Client: My target is an iron chaperone from Imperialibacter, possibly a single domain of it. The site spans several strands and the loops around them.

The target sequence is: MAPPKAQSIDEYISNAPEALRERLFQLHDCIVALAPAAEQGIKWRMPAYTAKRILVTWAAFKNHIGFYPTPSVVAAFTNELKPYKTAEGSVQFPHNKELPFALIGEMTKLRLKECEEDDAKWKV

My starting minibinder, 70 residues long, is: QKKLKKKLSKKELKKLRKKLKKLAKKYFKALEAGEDPNEEVMSEMFKLFYELPEDVVEKMFEEPEEFFAQ

Co-folded model of the target and the binder:
Amino acid sequence: MAPPKAQSIDEYISNAPEALRERLFQLHDCIVALAPAAEQGIKWRMPAYTAKRILVTWAAFKNHIGFYPTPSVVAAFTNELKPYKTAEGSVQFPHNKELPFALIGEMTKLRLKECEEDDAKWKV
Amino acid sequence: QKKLKKKLSKKELKKLRKKLKKLAKKYFKALEAGEDPNEEVMSEMFKLFYELPEDVVEKMFEEPEEFFAQ
């Protein structure tokens, strides 16, 4: 059963299972608070937050939330991410655990800093 | 002048675009089935997002349905 294609992050969250909606709104609010100027949208059927480049994306899957803050951010938080399954550019947050909003915020803040600094240097 | 970071040729860009399209189809197939996507597929897909030139990435995000209409 394919989920409907959402056109906004609010719609994406509203289409999610009811039990997840509050935590998904909290995740969304956490990211917006750290990057309030970022463009909010859906890319590849995922909530995405974009400044000069895509900052982070996430998706609610059957058994976990996938969070995609880039490989450099995942590497920077290796110790803090030990409780979670990770790959080169991803973190899995299982639905049966509380979301670590403080950690997610720090990862988002680091990504925003990297995007602003690297993108500016690259364009100059 | 840009640093010595090599630009991809038109042929290389086309090859990477095709690779990304195949990975994205696997991702969407998993979503359609209500399953967790394969972790390797997700990793490879996002790796291409960070390796491709900015204009190529922006174009993909402007028209994502065109990649998956077939």

How do they meet?

Consultant: All the structures and binding effects we discuss are computed, not measured. Binder L20, A24, Y27, F28, F49, M60, F61 and F68 gather around target W44. Binder M42 and F46, on helix 2, lie against target M46 and Y68, while binder D36 hydrogen-bonds to the target loop at K62 and N63. This is our first working design, and every substitution is in the binder.

Client: What does E32Y/A33P/F46M do?

Consultant: It is predicted to be severely damaging. Binder E32 and A33 only graze the target's N-terminus, whereas F46 rests on target M46, T57 and Y68. The mutant has no reliable placement. Proline may disturb helix 1, but its effect cannot be separated from the others.

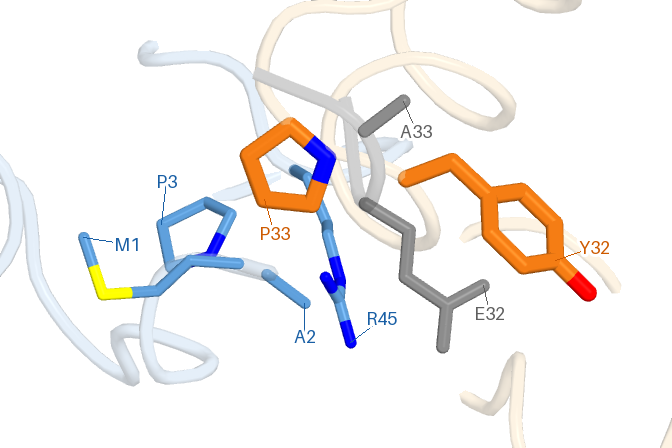
E32Y/A33P laid onto the earlier pose near target M1, A2, P3 and R45, with old side chains gray, new ones orange and target residues blue. Dashes in these pictures mark polar contacts in a single prediction; some don't hold up in repeat predictions, and the text doesn't count them.

Client: And L31F/E32K?

Consultant: Predicted binding is weaker. On helix 1, binder L31 touches target R45 and F61; the phenylalanine meets target P3 instead, and the new lysine meets A2. Binder E65 also loses its salt bridge to target K5. The ring may fit poorly where leucine sits.

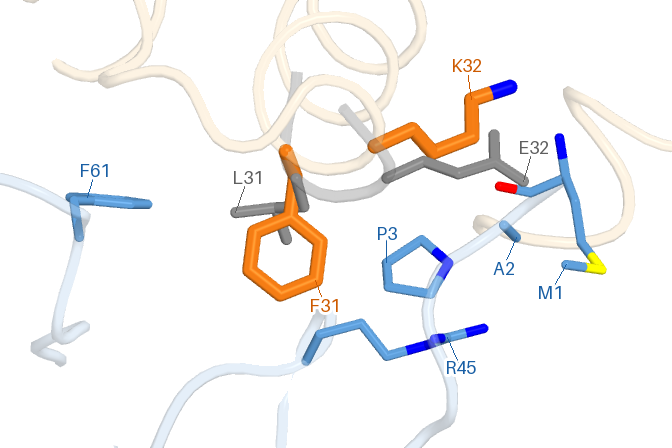
L31F/E32K with target M1, A2, P3, R45 and F61.

Client: How about S43A/E54D?

Consultant: The pair is predicted to be tolerated, without a gain, so we leave it aside. Binder position 43 makes only glancing contact either way. On helix 3, D54 gains a salt bridge to target R53, but binder F46 leaves target T57, perhaps offsetting it.

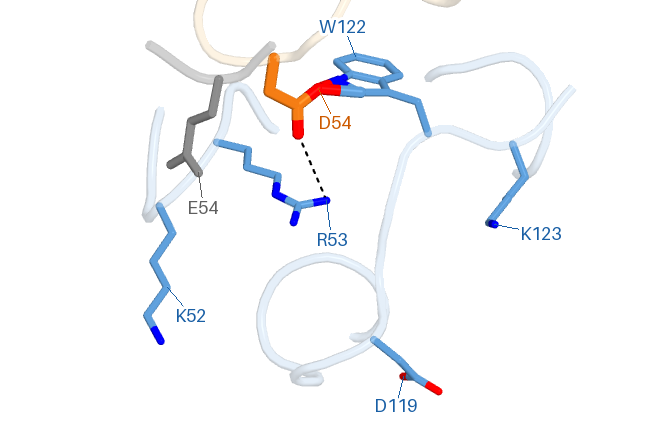
E54D with target K52, R53 and K123.

Client: What happens with P37F/E54W/F68I?

Consultant: Predicted affinity decreases sharply. In the working design, loop residue P37 lies against target F61, F68 touches target W44, and E54 skims target K52 and K123. The mutant's position is uncertain, so no new contacts can explain the loss.

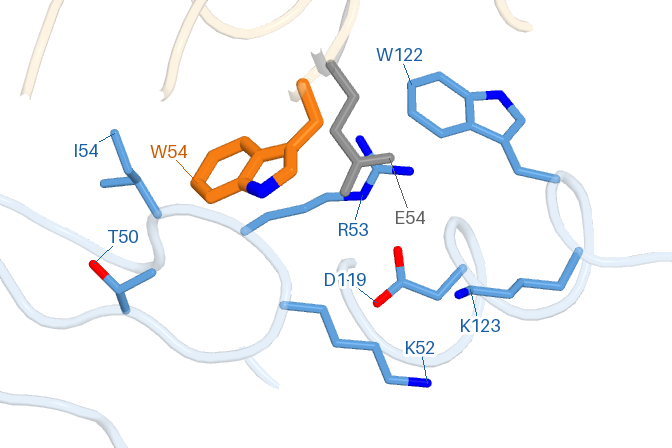
E54W with target K52, R53, I54 and K123.

Client: How does Y50E/F61L compare?

Consultant: It is a poorer predicted binder. Binder Y50 sits against target T70 and P71, where glutamate finds no lasting partner. Binder F61 spans target K43, W44 and I54, while leucine keeps only W44, and the binder shifts. Losing aromatic surface at either position could be responsible.

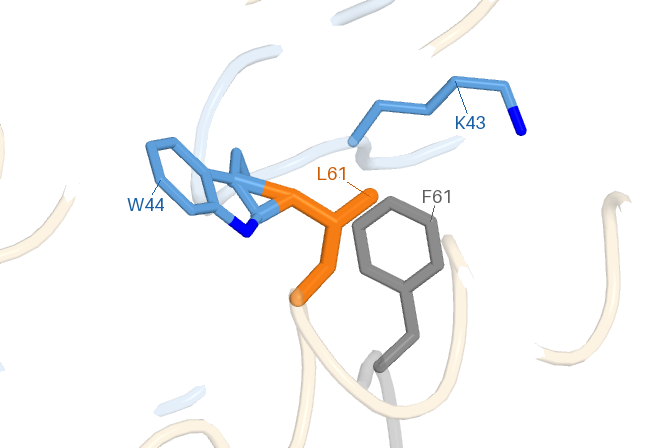
F61L near target K43 and W44, with the old binder laid onto the new pose.

Client: What about F28V/Y50F?

Consultant: This mutant is predicted to be damaging. On helix 1, valine keeps F28's contact with target R45 but loses W44. Binder position 50 trades target T70 and P71 for W122 and K123 as the pose moves. Binder L20 also leaves target W44, suggesting looser packing around that ring.

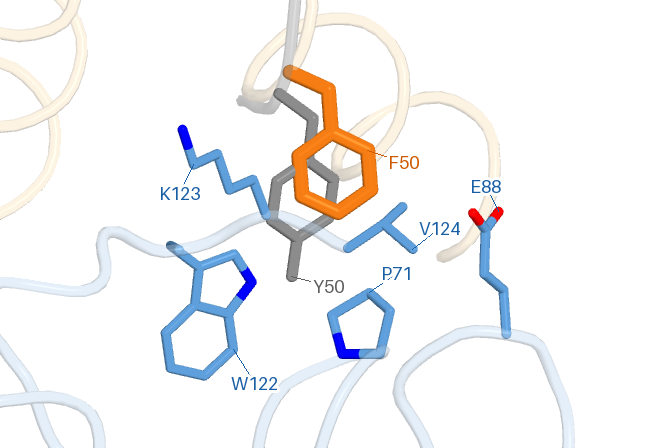
Y50F near target P71, W122 and K123, with the old binder laid onto the new pose.

Client: And E32N/M42F/E58Q?

Consultant: Predicted affinity decreases. Binder E32 and E58 have little or no target contact, but M42 nestles against target M46 and Y68. A rigid ring may not fit where flexible methionine does, though there is no dependable pose to confirm it.

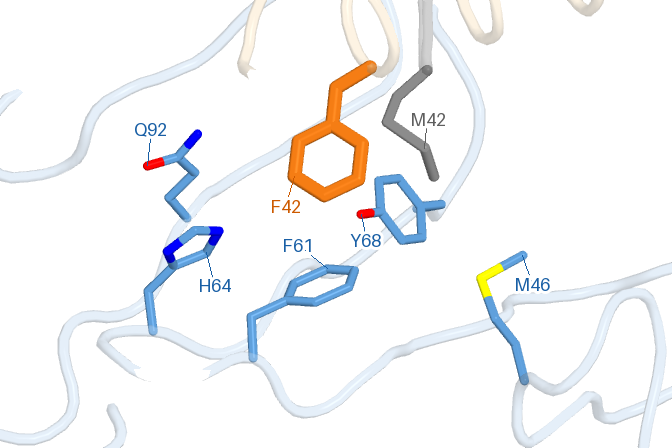
M42F with target M46, F61 and Y68.

Client: What does M42Y/F61Y give?

Consultant: Weaker predicted binding, with no clear placement. Binder M42 normally meets target M46 and Y68, and binder F61 meets target K43, W44 and I54. Both substitutions add bulk and a hydroxyl, which these largely nonpolar contacts may not accommodate.

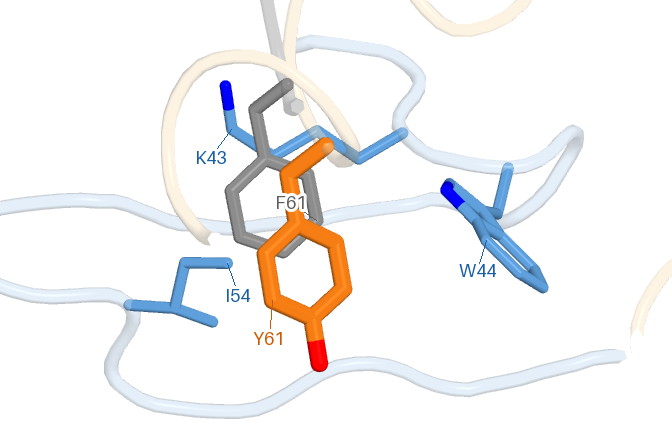
F61Y with target K43, W44 and I54.

Client: How does E39L/M42V/F61V fare?

Consultant: It is predicted to be damaging. Leucine cannot form binder E39's salt bridge to target K85, and the valines shorten two packing side chains and tend to suit helices poorly. Any of this could matter, but the mutant's own contacts are unresolved.

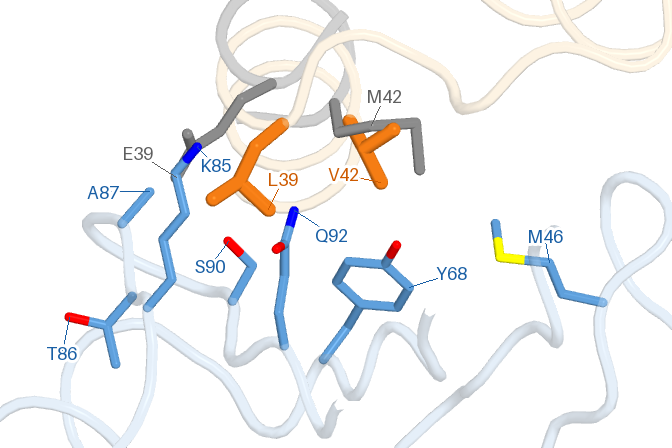
E39L/M42V with target M46, Y68, K85 and A87.

Client: And L20Q/F61Q?

Consultant: That is a poorer predicted binder, so the starting sequence remains the working design. Both original residues touch target W44, and polar amides plausibly cover its indole less well. No trustworthy pose emerges.

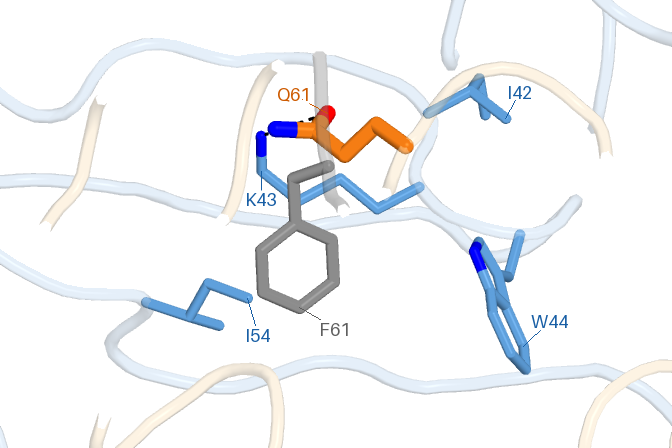
F61Q with target K43, W44 and I54.

Client: What about K3Y/F28Y/F46M?

Consultant: Predicted binding is stronger, and this becomes the working design. In the binder's N-terminal loop, K3 has no steady partner, while Y3 reaches target K121 and W122. Binder Y28 merely brushes target R45, giving up F28's packing there and on W44. The new methionine retains target M46, T57 and Y68. Its flexibility may help helix 2 settle, since binder E39 and Y50 gain hydrogen bonds to target S90 and the Y68 backbone, respectively. No substitution can take sole credit, however.

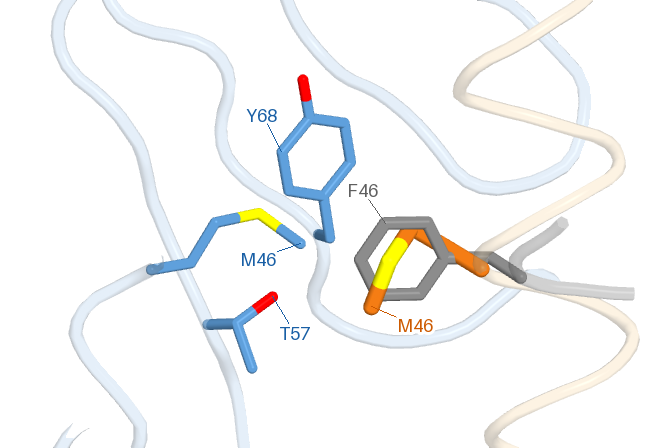
F46M with target M46, T57 and Y68.

Client: From there, what does Y3E/E54Y do?

Consultant: Predicted affinity is essentially unchanged, and neither is kept. Binder position 3 loses its packing against target K121 and W122, and position 54 loses the salt bridge it now makes to target K43. Binder D36 gains a hydrogen bond to target H64. Either that compensates, or the lost contacts contribute little.

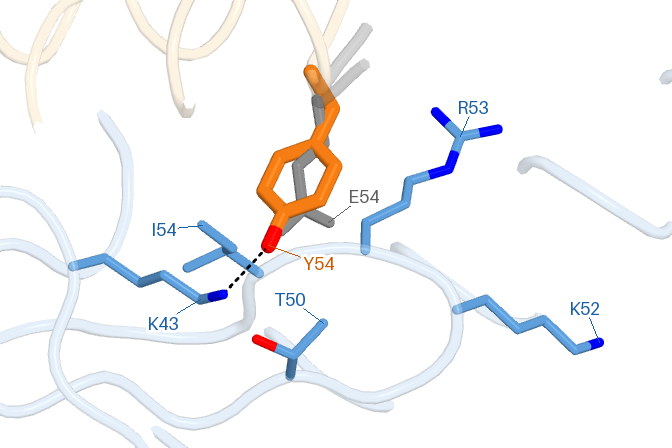
E54Y with target K43, T50 and I54.

Client: And L4V/F49Y/E65P?

Consultant: These are predicted to be tolerated, but bring no advantage to carry forward. Binder positions 4 and 65 have no stable target contact before or after. On helix 2, Y49 preserves the contact with target W44 and adds I54, so either ring seems to serve.

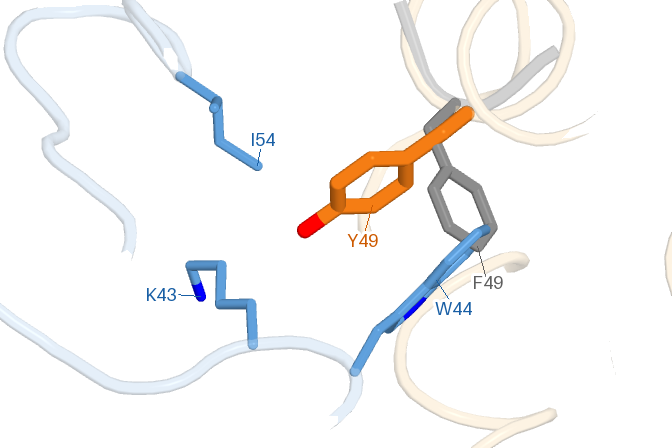
F49Y with target K43, W44 and I54.

Client: How about L4I/K47Q/L52V?

Consultant: Predicted binding stays about level, and the working design stands. Binder K47 touches target P71 and forms a salt bridge with E88; glutamine exchanges these for target W122. The two loop substitutions make little or no contact. That salt bridge appears replaceable.

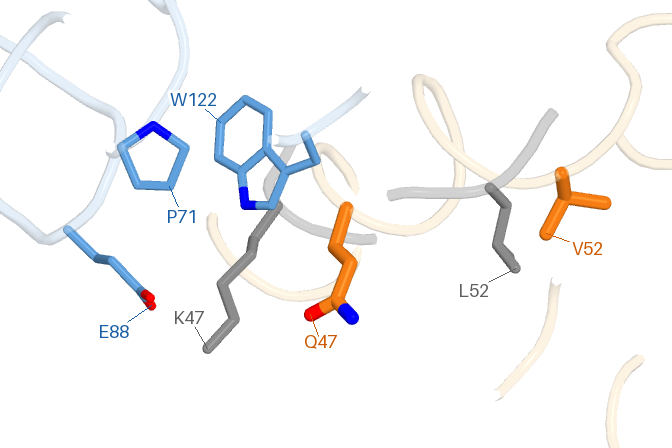
K47Q/L52V with target P71, E88 and W122.

Client: What happens with Y50F/E54D?

Consultant: The pair is predicted to be advantageous and joins the working design. Binder position 50 loses its hydrogen bond to the target Y68 backbone, keeps target I54 and T70, and adds W44, a plausible setting for a nonpolar ring. Binder D54 preserves the salt bridge to target K43. The pose shifts, pairing binder K2 with target E39 and bringing helix 1 against target M1 and P3. Each substitution appears in an earlier mutant without benefit, so context seems to matter.

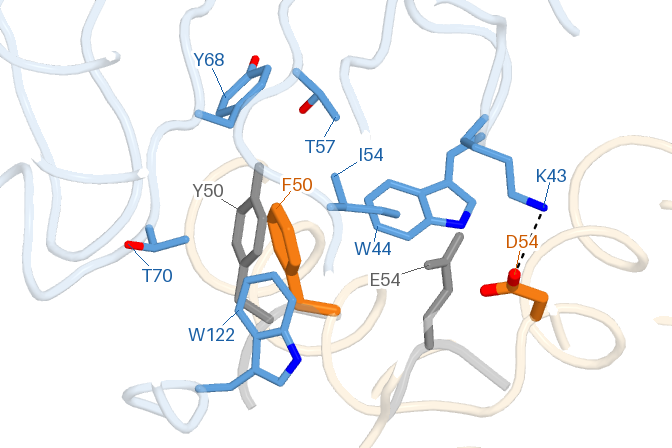
Y50F/E54D with target K43, W44, I54, Y68 and T70.

Client: And P37L/E62M?

Consultant: This is a far poorer predicted binder. Leucine keeps proline's contact with target F61, but methionine removes the salt bridge from binder E62, on helix 3, to target K5. The binder moves, and its Y28 leaves target M1 and A2. Lost charge pairing or lost loop rigidity could explain it.

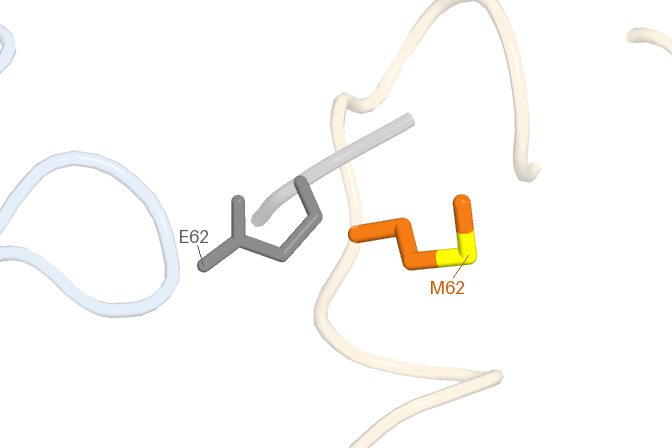
E62M with the old binder laid onto the new pose and no target residue near enough to draw.

Client: What does K2R/M46W do?

Consultant: Predicted affinity decreases. Arginine loses binder K2's salt bridge to target E39 and only grazes D118. Tryptophan keeps target M46 and Y68 but exchanges W44 for T57. Its bulk may drive the accompanying shift in pose.

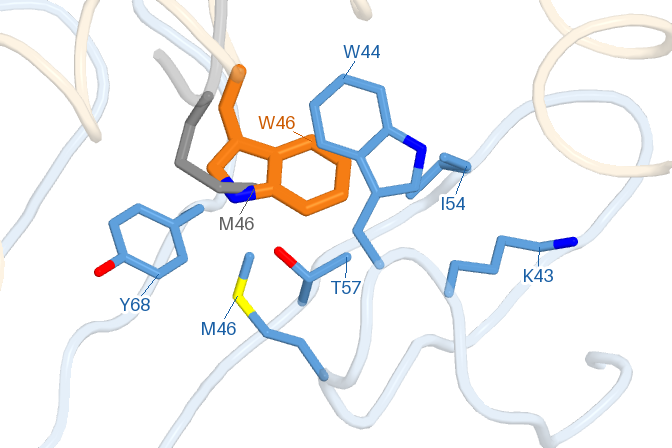
M46W with target W44, M46, T57 and Y68.

Client: How does Q1S/K47V compare?

Consultant: Predicted affinity increases, and both enter the working design. Binder position 1 has no lasting contact either way. Valine keeps target P71 while giving up the salt bridge to E88. Elsewhere, binder L4 meets target K52, binder S43 hydrogen-bonds to the target S90 backbone, and binder E44 no longer sits close to the like-charged target E88. The benefit may come from these indirect adjustments.

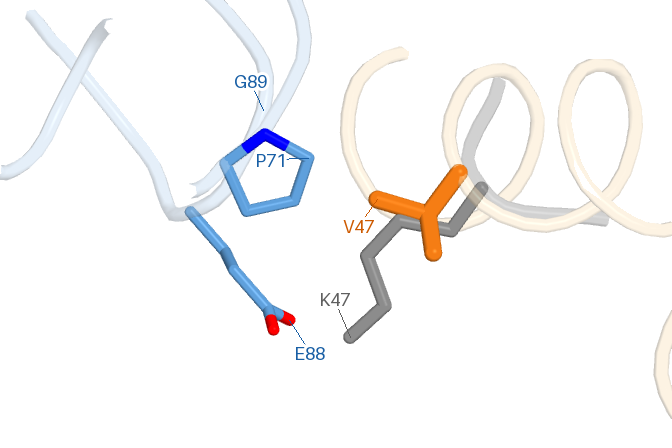
K47V with target P71, E88 and G89.

Client: What about E39P/E51Q?

Consultant: Predicted binding is much weaker. Binder E39 lies against target K85 and Q92, and proline retains only K85; position 51 has no steady contact in either form. The pose shifts, and binder L4 loses its backbone hydrogen bond to target K52. Proline may distort helix 2.

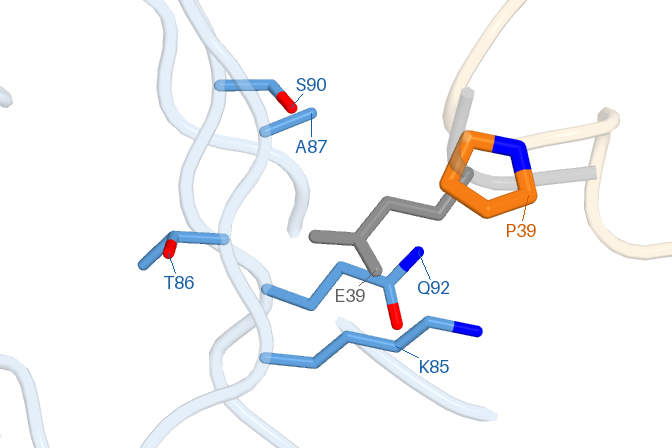
E39P with target K85, A87, S90 and Q92.

Client: Which design comes out best overall?

Consultant: The one carrying Q1S/K3Y/F28Y/F46M/K47V/Y50F/E54D. It is a far better predicted binder than the start, with a confidently modelled interface.

Its sequence is: SKYLKKKLSKKELKKLRKKLKKLAKKYYKALEAGEDPNEEVMSEMMVLFFELPDDVVEKMFEEPEEFFAQ

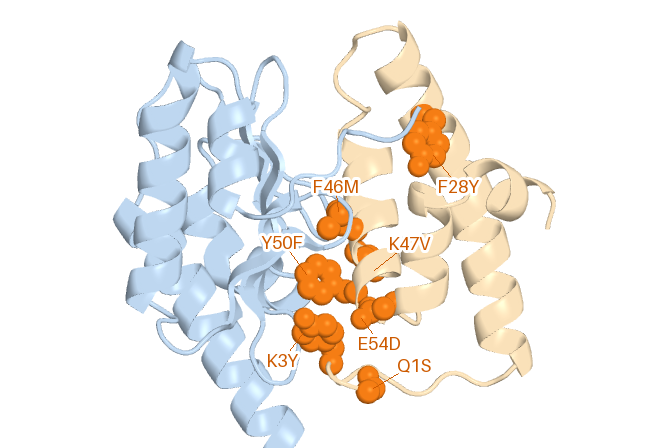
The whole final complex, with the target pale blue, the binder pale orange and side chains that differ from the start as orange spheres.

Client: So what does this target want from a binder?

Consultant: The predictions favor nonpolar cover for target W44, supplied by binder M46, F49, F50, V57 and F61, with tyrosine tolerated at 49. Alongside, they favor flexible methionine at binder 42 against target F61 and Y68, and compact valine at 47 against target P71.

Polar contacts surround that core. Binder D36 hydrogen-bonds to target K62 and N63, and binder S43 to the target loop from E88 to S90. Acidic binder D54 and E58 pair with target K43, and binder E62 with target K5 and R45. At the edges, binder Y3 and L4 meet the target stretch from T50 to I54, while helix 1 rests on the target's N-terminus.

The predictions argue against replacing binder M42, F61 or P37, placing tryptophan at 46, removing the charge at 62, or introducing proline at 33 or 39. Every mutant combines substitutions, so each of these preferences remains an inference.